Side-chain changes in a nanobody against a TfoX N-terminal domain-containing protein

The target, a TfoX N-terminal domain-containing protein from the Terrabacteria group: MELQALRQHLEEAAEQAAPGVPLSFRAMFGGLAAYAYGQVFASLSDVGLALKLPAQAQAALLEEAGAKRLQYDPGSPPSKQYVVVPEGFLARPEALAPWVKASLEHVAGLPPKARRR

The starting nanobody: QVQLVESGGGSVQAGGSLRLSCAASGNTSSLFAMGWFRQGPGKEREGVASIVLRTGNTYYTDSVKGRFTISQDNAKNTIYLQMNSLKPEDTAMYFCAGTSSVDWYVSPDDDDYYWGRGTQVTVSS

Predicted complex (target, then binder):
């Protein structure tokens, strides 16, 4: 799926999940990093839309068919923080929004990070 | 600790080429991936090219595919960015980055990112 389509689906789900919360995006090696509350919460790439989630929500999402841990490079270990959502959720805001909400709530509770450390 | 030192920036006419180098020193065995970011005038910093050091796998932003090549020389702890067919929109400060994170692709805000000071690339029409 094209990055602009992924971004549009994420924006629609985020508006349902947390109306009025501003999102911002940064280009990353052919993908996008999505930010809310000054924190990255999602990755958009040719492998799909991945959400940063707490461990319990990761386990729950991984039970859905088509969900997988983010692994952009086959030689890398899978992510311990990001889960790729099933592709079938992307055009269905009611299916995607609960997971986006969990991701936004998760990163809203994280301590501030120094961007230039 | 890891220190990163870039070189090879400069001014070039559109259509020209430059080769950037980034030498890593210190605890370089902790690095998982290295890459290049750039920040043009009035723009946000973006990830341009990256390489997973153990596998040699490379990744590029779409606007540079086919024009830029990232490579490594593991014996020298150095990565390179060969930039061909340069365009005025490639004008930016180019930063070398290195990270120990397996989520290297997602965001440069990870505490495990190391940065060089940057080298300016200017492409005139």

The site comprised the target's strands, two loops carrying Phe29 and Tyr72 through Ser79, and a basic tail. The binder's framework hydrogen-bonded to the backbone of target Ala27 and Phe29, CDR2 faced target Asp73, and CDR3 lay across the strands. Numbering is sequential along each chain, not by an antibody scheme.

Nothing was measured: all structures and binding effects were computational predictions. Each variant was compared with its parent, the best design so far, and its substitutions were kept only if it improved on that parent.

The predicted effect of p.Ser50Lys was a large loss of binding. In CDR2, lysine still touched target Phe29, as serine had, but binder Phe37, Tyr59 and Trp104 each lost packing. A long, charged chain probably fitted poorly beside this nonpolar ring.

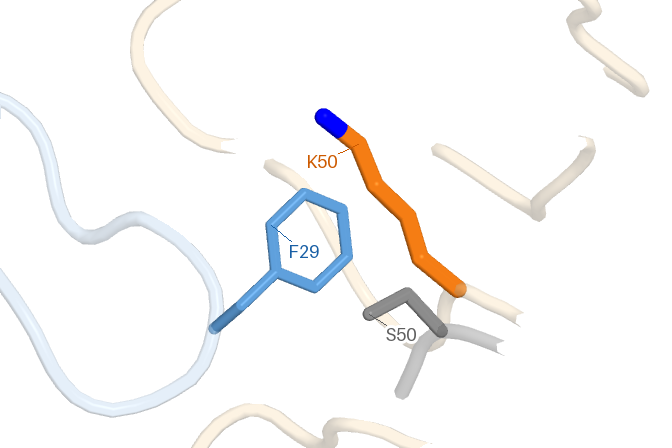
p.Ser50Lys beside target Phe29, with the old side chain gray, the new one orange and the target blue. Each close-up shows one of several predicted models, with close polar atoms joined by dashes; some don't hold up in repeat predictions, and the text doesn't count them.

The p.Asn57Tyr variant's predicted affinity sank below the parent's. This CDR2 asparagine had hydrogen-bonded to target Asp73. Tyrosine lay against target Tyr72, Asp73 and Pro74 without that bond, and binder Arg54 and Tyr59 also lost hydrogen bonds. Broader packing apparently did not replace the polar network.

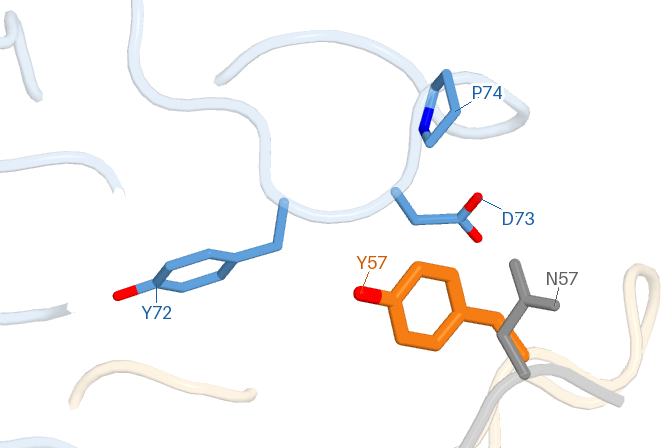
p.Asn57Tyr with target Tyr72, Asp73 and Pro74.

The p.Tyr113Asp variant was predicted to bind far less tightly, and could not be placed reliably on the target. The CDR3 tyrosine had made no consistent target contact, so lost contacts offered no explanation. Its ring may have supported the loop's shape.

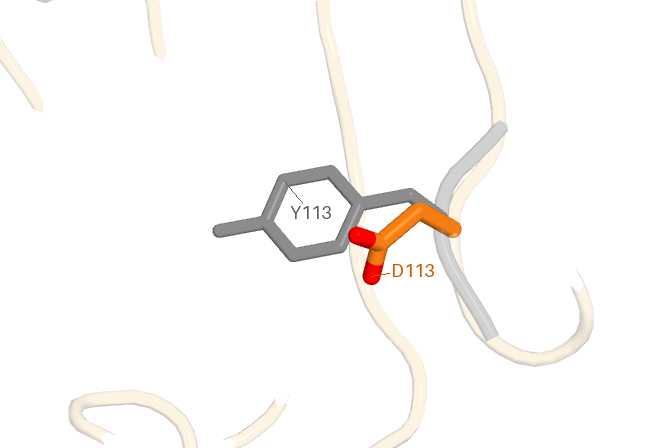
p.Tyr113Asp overlaid on the parent's pose, with no target residue near enough to draw.

In the models, p.Val102Ile enhanced binding, and it became the parent. Both side chains at this CDR3 position rested on target Pro77. Isoleucine's extra carbon may have covered the proline better, though no new contact appeared.

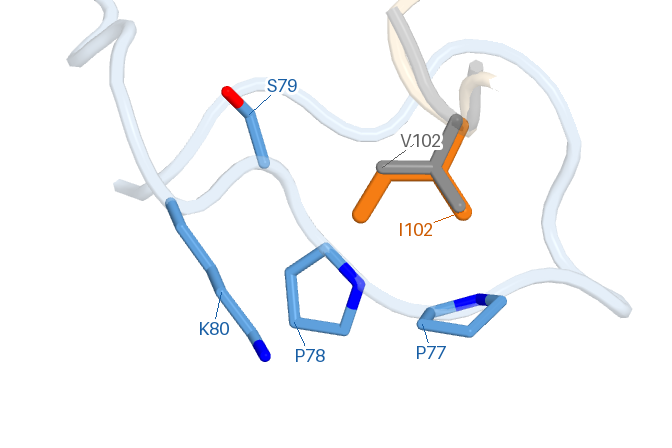
p.Val102Ile with target Pro77, Pro78, Ser79 and Lys80.

With p.Trp104Phe, the binder was expected to bind much worse. The CDR3 tryptophan had packed against target Phe29 and Tyr72, whereas phenylalanine only grazed Met28 and Phe29. Binder Tyr105 also lost its hydrogen bond to the target backbone. The smaller ring seemed unable to span both aromatics.

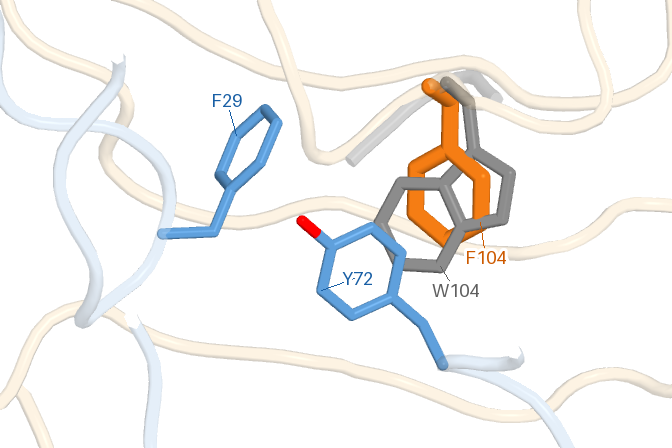
p.Trp104Phe with target Phe29 and Tyr72.

For p.Tyr105His/p.Ser107Gly/p.Asp110Tyr, all in CDR3, the prediction was essentially no change. Histidine gave up tyrosine's contacts with target Phe29 and packed on Leu70 and Tyr72. Glycine lost serine's hydrogen bond to target Tyr35. Position 110 traded target Val40, Lys52 and Tyr82 for the tail, while binder Asp109 took over the salt bridge to Lys52. Gains and losses may have cancelled, and the parent stayed.

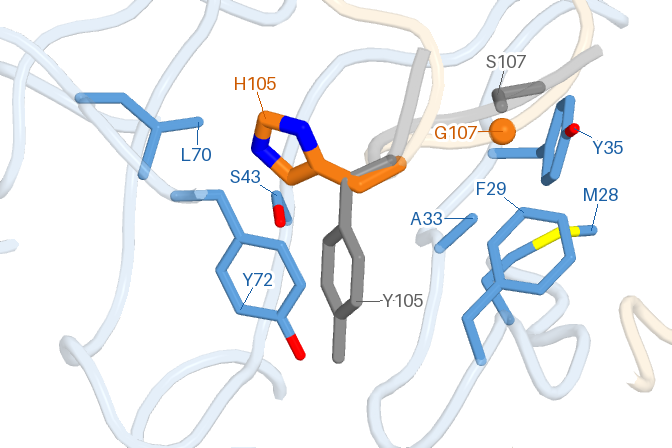
p.Tyr105His and p.Ser107Gly with target residues including Phe29, Tyr35, Leu70 and Tyr72.

The modelled affinity of p.Arg54Lys/p.Ser100Pro/p.Trp104Phe fell below the parent's. Binder positions 54 and 100 had no stable target contact before or after. Phe104 again lost the packing against both target aromatics, making it the likeliest cause, although binder Asp110 gained a salt bridge to target Lys113.

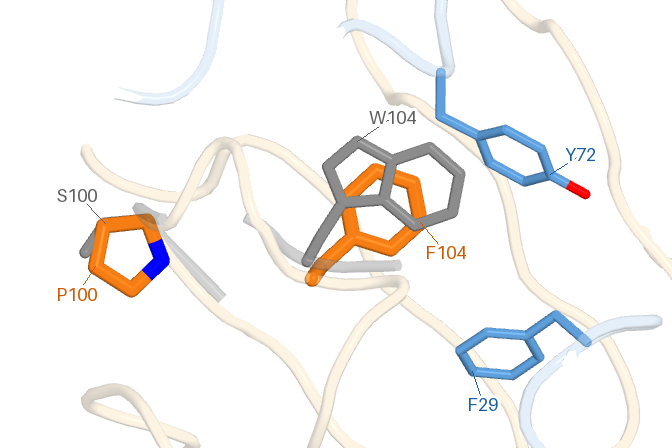
p.Trp104Phe and p.Ser100Pro with target Phe29 and Tyr72.

The p.Arg54Lys/p.Trp104Phe/p.Tyr105Met variant was computed to bind far less tightly. Lys54 only brushed target Gly75, and Phe104 kept Phe29 but not Tyr72. Met105 packed on target Met28, Phe29 and Tyr72 but could not make tyrosine's hydrogen bond, and binder Tyr59 lost its hold on Asp73. Since Phe104 alone had given a large predicted loss, methionine's share was unclear.

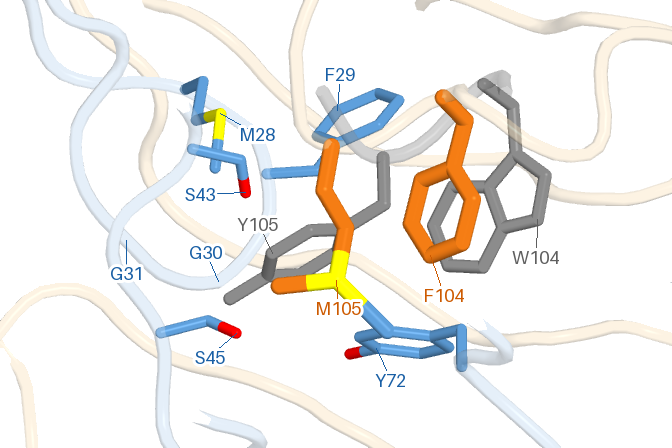
p.Tyr105Met and p.Trp104Phe with target residues including Met28, Phe29 and Tyr72.

Modelling indicated that p.Tyr105Arg enhanced binding, and it joined Ile102 in the parent. Arginine lost tyrosine's hydrogen bond to the backbone of target Phe29, but still packed against Phe29 and Tyr72 and added a salt bridge to Asp46. Binder Tyr59 and Tyr60 gained hydrogen bonds to the target backbone. Arginine probably suited this spot because its stem can lie along rings while its charged tip reaches an acid.

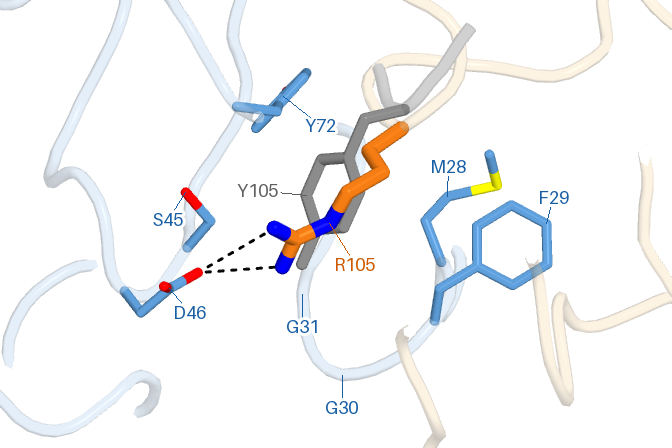
p.Tyr105Arg with target residues including Phe29, Asp46 and Tyr72.

When p.Trp104Phe was made in this parent, the binder was expected to bind worse. Tryptophan's packing on target Phe29, Tyr72 and Asp73 gave way to glancing contacts. Even beside Arg105, the position appeared to need the larger ring system.

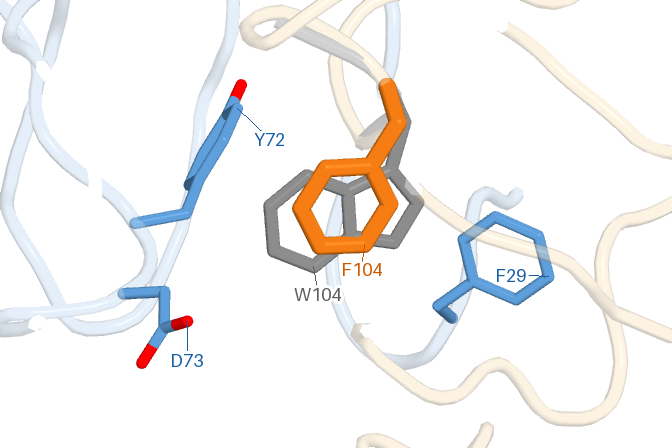
p.Trp104Phe with target Phe29, Tyr72 and Asp73.

The computed result for p.Asp109Gly was a large loss. The CDR3 aspartate had formed a salt bridge with target Arg26, and had both packed on and hydrogen-bonded to Tyr35. Glycine offered only a backbone hydrogen bond to Tyr35, and binder Ser107 lost its contacts. Missing charge and a looser loop could both have contributed.

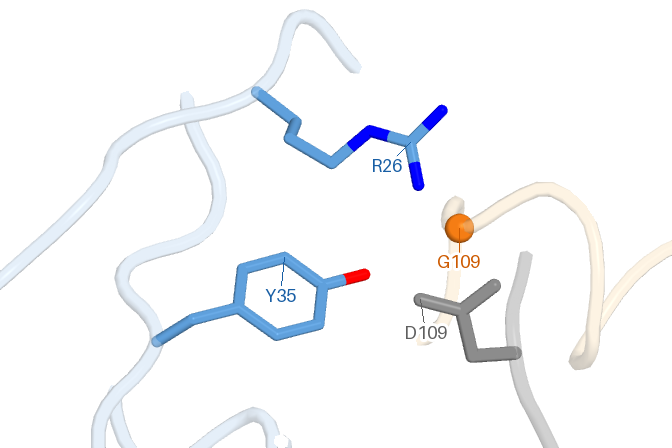
p.Asp109Gly with target Arg26 and Tyr35.

Predicted affinity for p.Tyr59Gln dropped below the parent's. The CDR2 tyrosine had hydrogen-bonded to target Asp73 and the backbone of Tyr72; glutamine merely skimmed Phe29 and Asp46. Binder Tyr60 and Trp104 lost contacts too, suggesting that the rigid ring helped organize its neighbors.

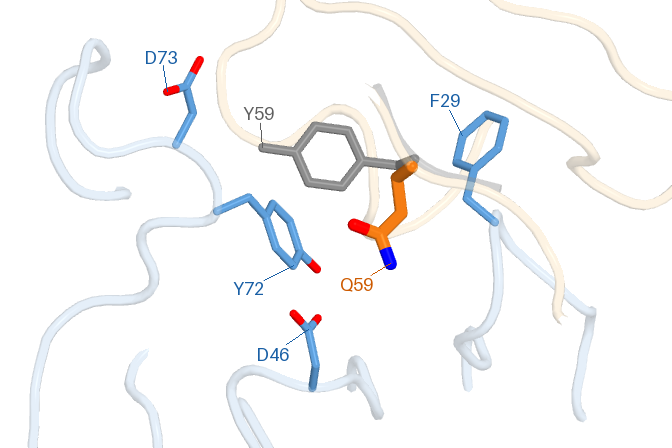
p.Tyr59Gln with target Phe29, Asp46, Tyr72 and Asp73.

The p.Phe32His/p.Tyr59Arg/p.Val106Asn variant was predicted to bind much less tightly. In CDR1, histidine loosened phenylalanine's packing on target Ser76. Arg59 kept the bond to the Tyr72 backbone but exchanged Asp73 for a salt bridge to Asp46. Asn106 hydrogen-bonded to target Ser43 and Tyr72, where valine had packed. The new polar contacts may not have repaid the cost of shedding water, but no single substitution could be blamed.

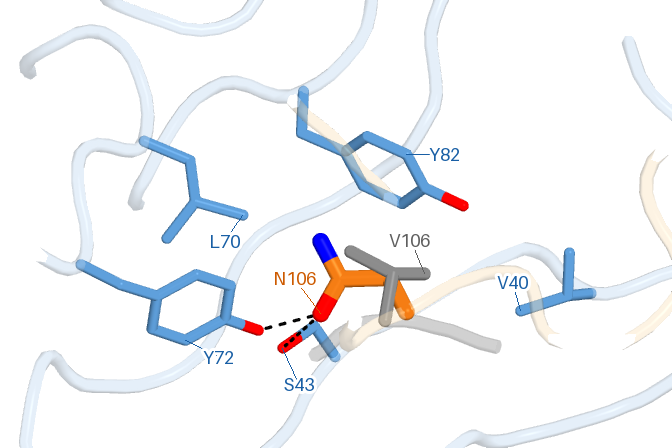
p.Val106Asn with target Val40, Ser43, Leu70, Tyr72 and Tyr82.

By prediction, p.Tyr113Trp did little to binding, and it was not kept. Tryptophan packed on target Phe29, which tyrosine had only approached, and binder Arg45 gained a backbone hydrogen bond to target Arg26. Either aromatic seemed acceptable where aspartate had not been.

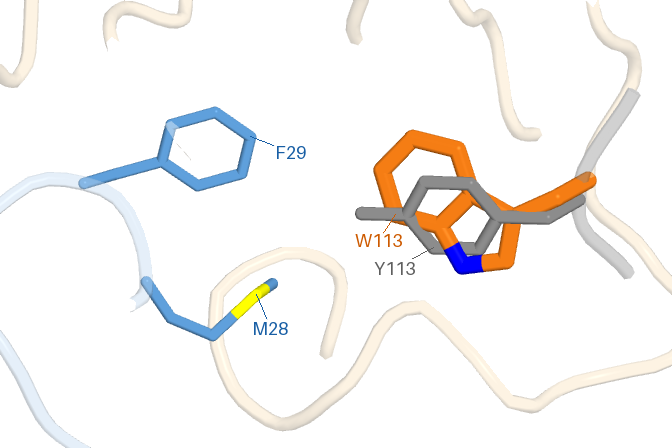
p.Tyr113Trp with target Met28 and Phe29.

Given p.Ser50Glu, the binder was expected to bind far worse. Serine had sat against target Phe29, but with glutamate no dependable binding pose emerged. Together with the lysine result, this suggested that long side chains of either charge were unwelcome here.

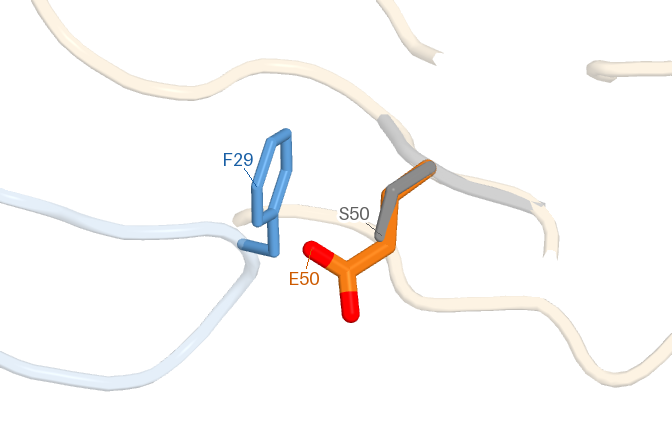
p.Ser50Glu overlaid on the parent's pose, beside target Phe29.

For p.Asp103Trp, the forecast was a large loss, and the binding pose was uncertain. The CDR3 aspartate had hydrogen-bonded to target Ser79 and packed against Tyr82. Tryptophan probably removed that polar anchor while demanding too much room.

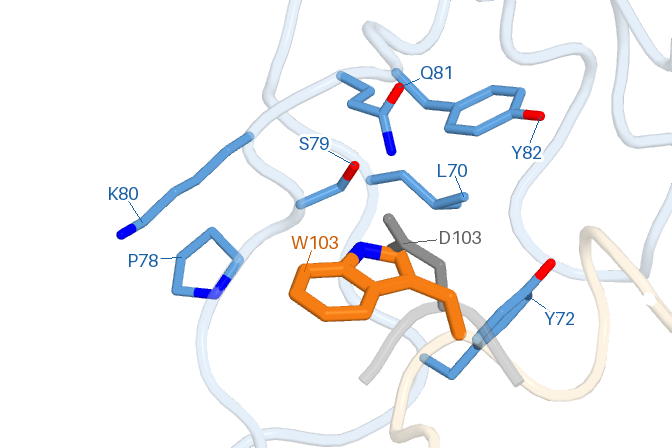
p.Asp103Trp with target residues including Ser79, Gln81 and Tyr82.

The modelled affinity of p.Ser50Val/p.Pro108Ser/p.Tyr113Trp rose above the parent's, and all three substitutions were kept. Val50 maintained the contact with target Phe29 through a small nonpolar side chain, and Trp113 packed on the same ring. Like proline, Ser108 packed on target Met28, but it also made a backbone hydrogen bond to Arg26 and bonded to Tyr35, which binder Ser107 released. Trp113 alone had been neutral, so the gain probably involved Val50 or Ser108, though neither was tested separately.

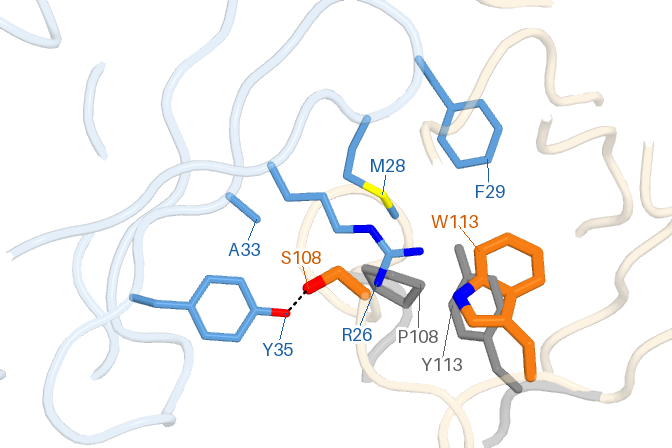
p.Pro108Ser and p.Tyr113Trp with target Arg26, Met28, Phe29, Ala33 and Tyr35.

This was the best design overall, with a confidently modelled interface and far better predicted binding than the start. It carried p.Ser50Val/p.Val102Ile/p.Tyr105Arg/p.Pro108Ser/p.Tyr113Trp.

Its sequence: QVQLVESGGGSVQAGGSLRLSCAASGNTSSLFAMGWFRQGPGKEREGVAVIVLRTGNTYYTDSVKGRFTISQDNAKNTIYLQMNSLKPEDTAMYFCAGTSSIDWRVSSDDDDWYWGRGTQVTVSS

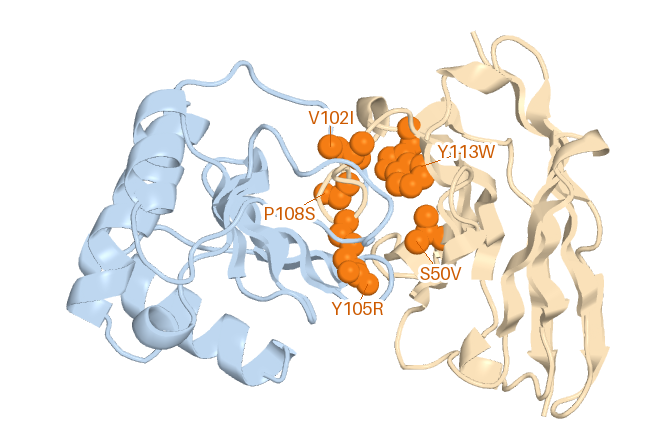
The final complex, with the target pale blue, the binder pale orange and the changed side chains as orange spheres.

The predictions favored enclosing target Phe29 with a small, uncharged residue at binder position 50, tryptophan at 104 and an aromatic at 113. They favored arginine at 105 to reach target Asp46, and isoleucine at 102 against Pro77. Among the binder's polar contacts, they favored keeping Asn57 and Tyr59 on target Asp73, Asp103 on Ser79, and Asp109 near Tyr35 and Arg26. Serine at 108 and valine at 106 had support only from combined substitutions. The changes to avoid were long, charged side chains at 50, a smaller ring at 104, aspartate at 113, glutamine at 59, glycine at 109, and bulky aromatics in place of the hydrogen-bonding residues at 57 and 103.